# Side-chain swaps in a minibinder against a MaoC family dehydratase

The starting design is a 72-residue minibinder modelled against a MaoC family dehydratase from Bacillota.

Target sequence: MEWEKGMTITPIELVITPELVKLYAEVSGDHNRLHLDEEFARTTRFGTRIAHGMLLMAVVTEMLMGAFGLSWARSGQLDVSFVAPVPVGSTLHTDGQVTGVSLDQEGYHFAIETWATIDNGQKVLTATGSVLLSSDLI

Starting design: MLRYRYRDAPPDDAPTPASIAYAFRILRREVDAAALDAGEAGPDEVYELVIVDPDGRETTVRFDADGPRIVS

This is the structural model for those sequences.
Amino acid sequence: MEWEKGMTITPIELVITPELVKLYAEVSGDHNRLHLDEEFARTTRFGTRIAHGMLLMAVVTEMLMGAFGLSWARSGQLDVSFVAPVPVGSTLHTDGQVTGVSLDQEGYHFAIETWATIDNGQKVLTATGSVLLSSDLI
Amino acid sequence: MLRYRYRDAPPDDAPTPASIAYAFRILRREVDAAALDAGEAGPDEVYELVIVDPDGRETTVRFDADGPRIVS
């Protein structure tokens, strides 16, 4: 696929179910009550259980691996901001686009922007980054 | 080298090294799939992800045939 400025990255849609969050807690060992205990979470400024921040980054990474393959694993960079919590039960939408392209002796350098939203389009994560698609991989 | 930085703590506080490693376990699966598409069966290449927290602390996760692990 030939990337150019303005092209969109294939998005991911994922429902953040209580079961998914519990599974993530079990396998990661991150059992913070904020993610698992509705009564506890109700007492916090969030008012309900929220997803692990690293789970959101994992979904964004899956999107980027799908788009850029091994080039992402070899050269990907992201600068991430967590901008709002994700209540458990929300549907997460990850999106992204190529914002810049330059070519040098190493290959194509793509600037990218990614973000994640939940219901009503509220942004929960934003990121900017880059990837190198070298001439040896084309 | 794969490199992530996050500038604000996630709402759930700073992640543990184990949570970081698991969140990116899927990377090894995706690398294996991409290598198969390229006609290679399980590359010998080792991948590293560096995650930098808001205080500048780095966690390095190494991905090889045995899966991800923290290497400091």

The binder's first strand, R3 to R7, pairs through backbone hydrogen bonds with target G76, L78 and V80. The following loop reaches target H35, F46 and F82, and the binder's first helix lies across target Y24, M54, T61 and M65.

All structures and binding outcomes here are computed, and none has been tested experimentally. Each candidate carries swaps in the binder and is compared with the baseline, the best design up to that point.

## L2→T

Predicted binding after L2→T is reduced. Leucine rests against target W72 and G76. Threonine keeps both and adds hydrogen bonds to the backbone of target W72 and A73, which apparently do not make up for its smaller nonpolar surface.

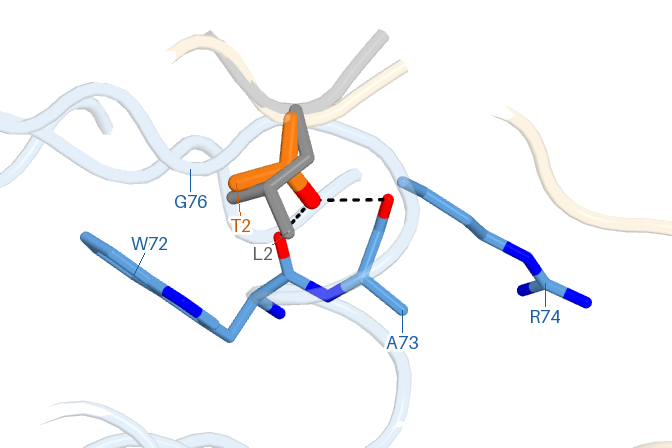
L2→T beside target W72, A73, R74 and G76, with the old side chain gray, the new one orange and target residues blue. Dashes in these pictures mark polar contacts in a single prediction; a bond that most other predictions lack is treated as absent in the text.

## Y4→H

The Y4→H candidate is a weaker predicted binder than the baseline. Histidine retains tyrosine's contacts with target M57, W72 and L78 and its hydrogen bond to T61. The hydrogen bond to W72 disappears, probably because the shorter side chain cannot reach both partners.

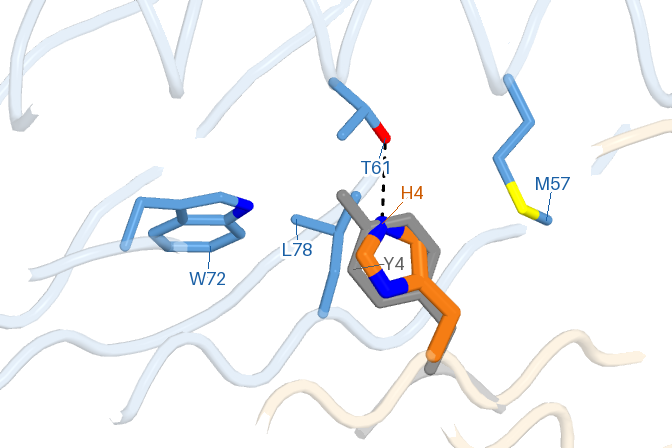
Y4→H with target M57, T61, W72 and L78.

## D8→N

The computed outcome of D8→N is positive for binding. Aspartate only grazes target S81 and F82, whereas asparagine lies against F82 and hydrogen-bonds to its backbone. A neutral amide can donate a hydrogen bond where a carboxylate cannot, which may explain the gain. This candidate becomes the baseline.

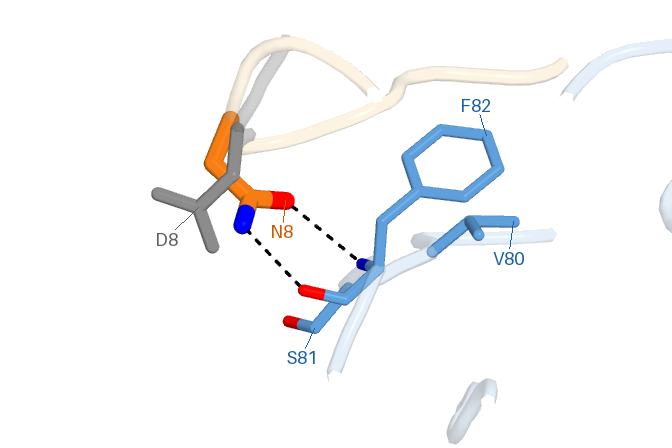
D8→N with target V80, S81 and F82.

## P10→L

With P10→L, the target is expected to be held more weakly. Proline touches target F82, while leucine turns to F46 and P85. Binder N8 and P11 also lose their packing with F82, suggesting that the loop loosens there without proline's rigid ring.

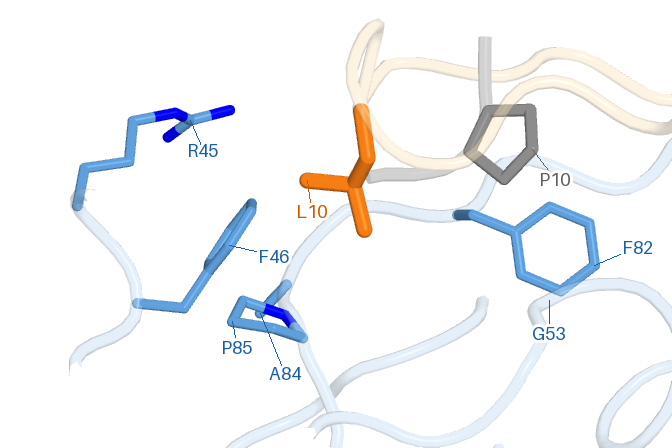
P10→L with target F46, F82, P85 and nearby residues.

## R7→A/S19→A

R7→A/S19→A is predicted to roughly preserve affinity, and the baseline stays. Binder A7 gives up arginine's salt bridge to target D79 but keeps the backbone bond to V80. Position 19 loses its backbone hydrogen bond to target Y24. Neither original side chain seems essential.

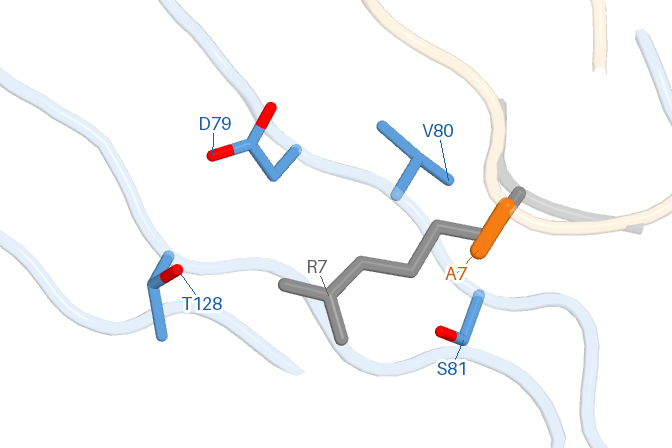
R7→A with target D79, V80, S81 and T128.

## N8→Q

Modelled binding after N8→Q is reduced. Glutamine offers the same amide one carbon farther out, loses the hydrogen bond to target F82 and only brushes S81 to V83. Its extra length may fit this strand edge less well.

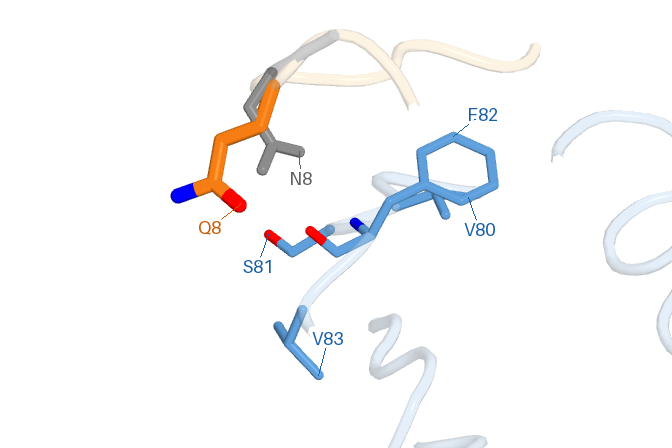
N8→Q with target V80, S81, F82 and V83.

## N8→Q/Y47→L

N8→Q/Y47→L gives a weaker predicted binder. Here glutamine does hydrogen-bond to the backbone of target F82, so that bond alone is not enough. In the binder's second strand, leucine largely gives up tyrosine's contact with target A73 and R74. Since N8→Q is unfavorable alone, the effect of Y47→L is unclear.

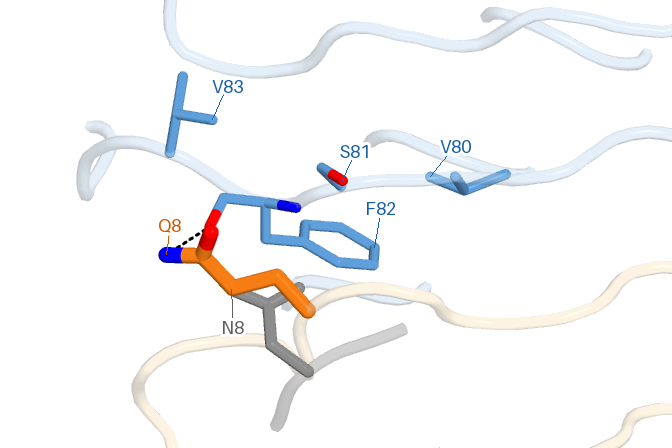
N8→Q, from the paired swap, with target V80, S81, F82 and V83.

## S19→D/V52→T

The computed outcome of S19→D/V52→T is strongly negative, and no reliable bound arrangement emerges. Aspartate in the binder's helix could be repelled by nearby target D30. Binder V52 has no consistent target contact, but a polar threonine there could disturb the fold. The two possibilities cannot be separated.

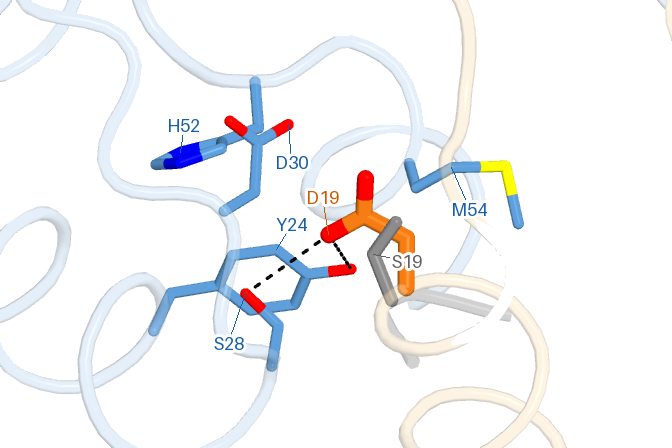
S19→D with target Y24, S28, D30, H52 and M54.

## S19→I

With S19→I, the target is expected to be held about equally tightly, so the baseline stays. The backbone hydrogen bond to target Y24 gives way to nonpolar contact with M54. Binder P15 loses its own contact with M54, which may offset any benefit.

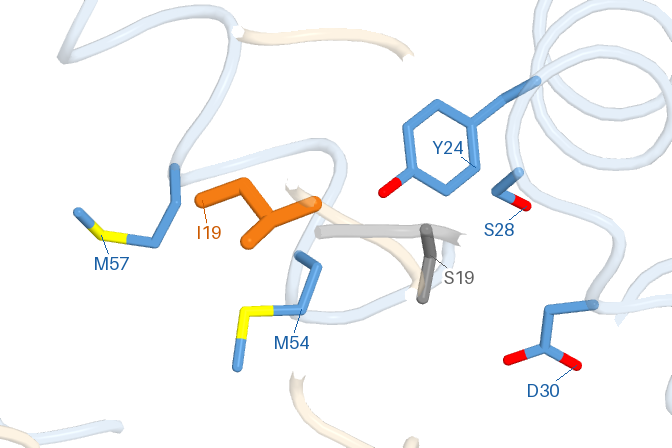
S19→I with target Y24, S28, D30, M54 and M57.

## P10→L/A23→F

P10→L/A23→F is predicted to enhance affinity greatly, and becomes the baseline. Alanine 23 in the binder's helix hardly reaches target M54 and A58, whereas phenylalanine settles among M54, M57, A58 and T61. Binder L10 moves from target F82 to F46, and binder N8 loses its F82 contacts.

P10→L alone is unfavorable against the same baseline, so the gain likely comes from the aromatic ring filling a largely nonpolar hollow. A23→F is not tested alone, and whether L10 helps alongside it is unknown.

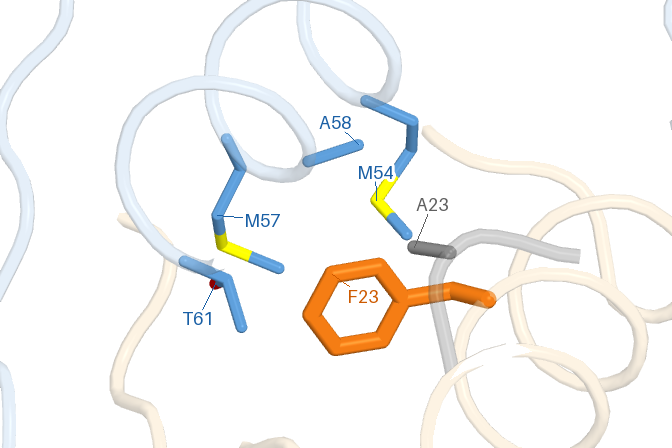
A23→F with target M54, M57, A58 and T61.

## D13→H

Predicted binding after D13→H is reduced. In the baseline, this loop aspartate hydrogen-bonds to target H35 and the backbone of G53, despite lying near the like charge of D30. Histidine instead touches target F82 and bonds to the backbone of A51. The original polar contacts appear to be worth more than relief from that repulsion.

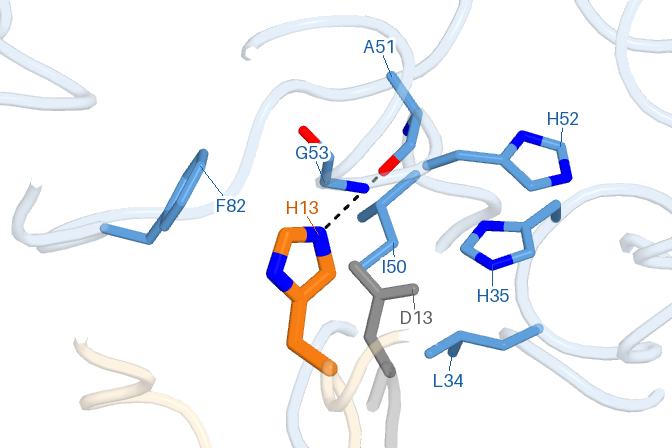
D13→H with target H35, A51, G53, F82 and nearby residues.

## L2→I/Y22→A

The L2→I/Y22→A candidate is a weaker predicted binder. Isoleucine keeps target W72 and A73 but loses G76, and binder M1 loses its hydrogen bond to target Q77. In the helix, alanine keeps only S28 of tyrosine's contacts with target Y24, V27 and S28. Either swap could be responsible.

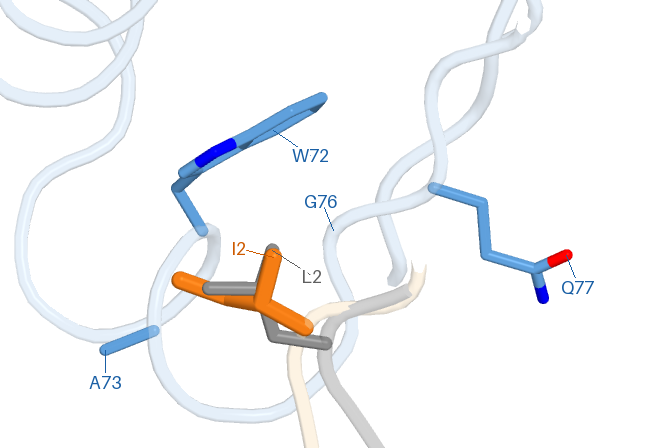
L2→I with target W72, A73, G76 and Q77.

## L49→R

The computed outcome of L49→R is strongly negative. In the binder's second strand, leucine only skims target M57, and arginine only skims A73, so direct contacts do not explain the drop. Binder L2, R5 and Y6 each lose a contact, suggesting that a long charged side chain here disturbs the binder's core or seating.

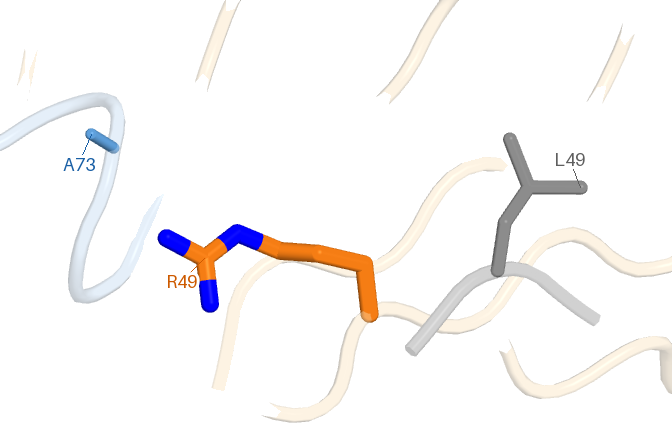
L49→R near target A73, with the old binder laid onto the new pose.

## L2→F

With L2→F, the target is expected to be held more weakly. Phenylalanine meets target W72 and A73 but loses G76, while binder M1 loses its backbone bonds to target R74 and Q77. Taken with the threonine result, this suggests a site that suits leucine's particular size and shape.

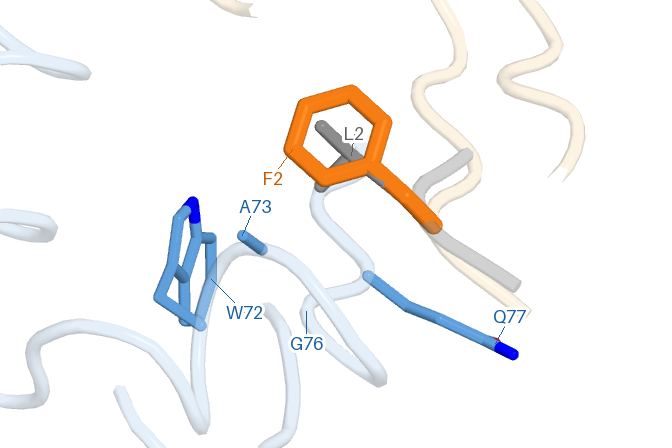
L2→F with target W72, A73, G76 and Q77.

## D12→Y

D12→Y is predicted to leave affinity about the same, and is not carried forward. The loop's backbone hydrogen bond to target N32 persists, as it needs no particular side chain. Tyrosine adds contact with target F46 without evident benefit.

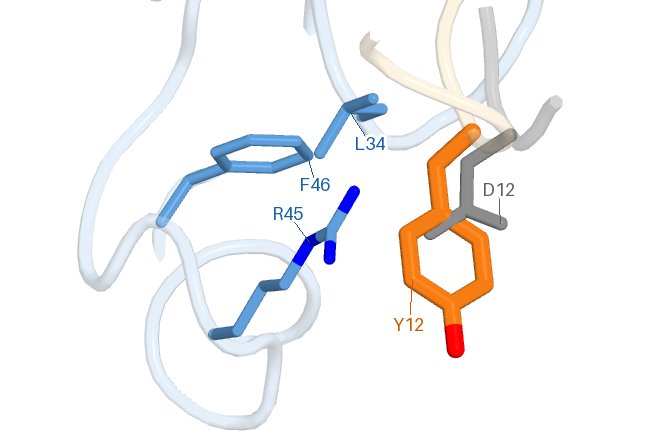
D12→Y with target L34, R45 and F46.

## E40→K

Modelled binding after E40→K is essentially unchanged, and the baseline stays. Reversing this loop charge removes a salt bridge to target R74 and leaves lysine glancing off L70 and L137. The bridge probably contributes little, as is common for solvent-exposed ion pairs.

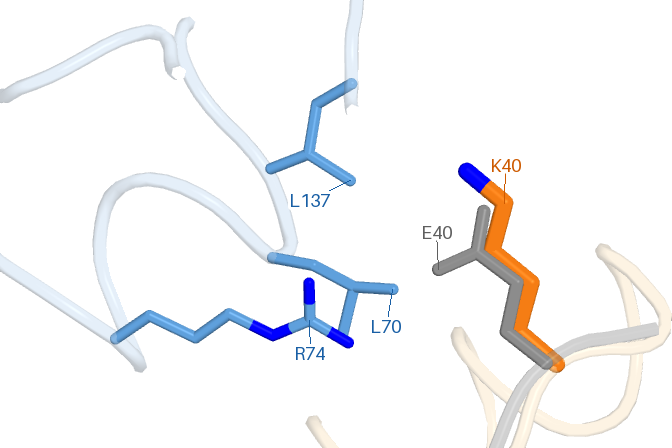
E40→K with target L70, R74 and L137.

## Y6→I/Y22→F

Y6→I/Y22→F gives a roughly equivalent predicted binder and is not adopted. Isoleucine keeps target M57 and F82 but loses G53 and M54. Phenylalanine keeps tyrosine's contacts with target Y24, V27 and S28. Both positions seem to tolerate another hydrophobic side chain, at least in combination.

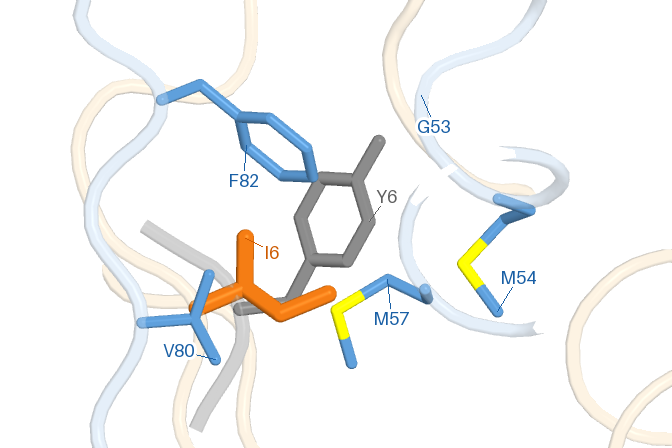
Y6→I with target G53, M54, M57, V80 and F82.

## Y4→W

The computed outcome of Y4→W is negative for binding. Tryptophan keeps target M57, T61 and L78, including the T61 hydrogen bond, but loses both packing and hydrogen bonding with W72. Histidine also loses that bond, so tyrosine's hydroxyl seems especially well placed to link T61 and W72.

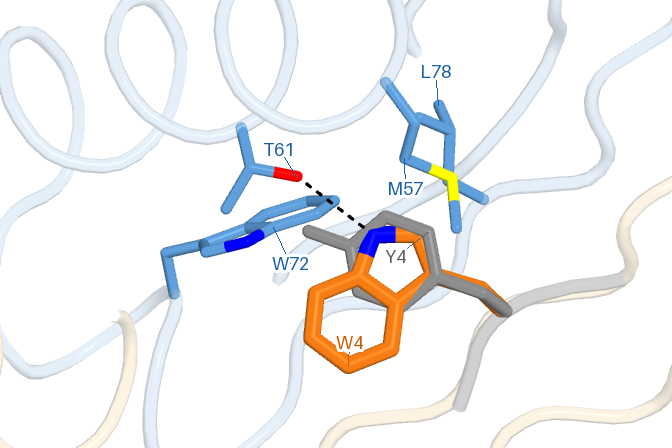
Y4→W with target M57, T61, W72 and L78.

## The final design

The best design carries D8→N/P10→L/A23→F. It is predicted to bind far better than the start, with a confidently modelled interface.

Final sequence: MLRYRYRNALPDDAPTPASIAYFFRILRREVDAAALDAGEAGPDEVYELVIVDPDGRETTVRFDADGPRIVS

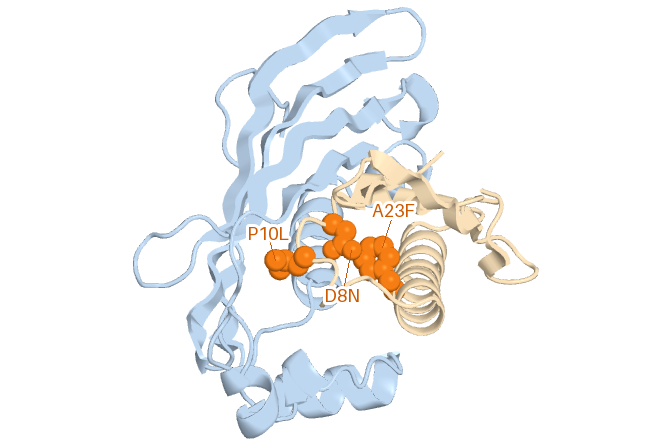
The final complex, with the target pale blue, the binder pale orange and the side chains that differ from the start as orange spheres.

## What the target wants from a binder

The predictions favor a strand paired with target G76 to V80, beside a helix that covers target M54, M57, A58 and T61 with a large nonpolar ring such as binder F23. They also favor leucine at binder position 2 against target W72, tyrosine at 4 linking target T61 and W72, and aspartate at 13 bonding to target H35 and G53. Asparagine is the preferred residue tried at binder position 8, although its contacts with target F82 do not persist in the final model.

Binder positions 6 and 22 appear to accept other hydrophobic residues, 12 tolerates tyrosine, and 19 tolerates alanine or isoleucine. The salt bridges from binder R7 and E40 each look dispensable. The predictions argue against resizing binder L2 or Y4, placing histidine at 13 or using P10→L alone, and most strongly against arginine at 49 and the S19→D/V52→T pair.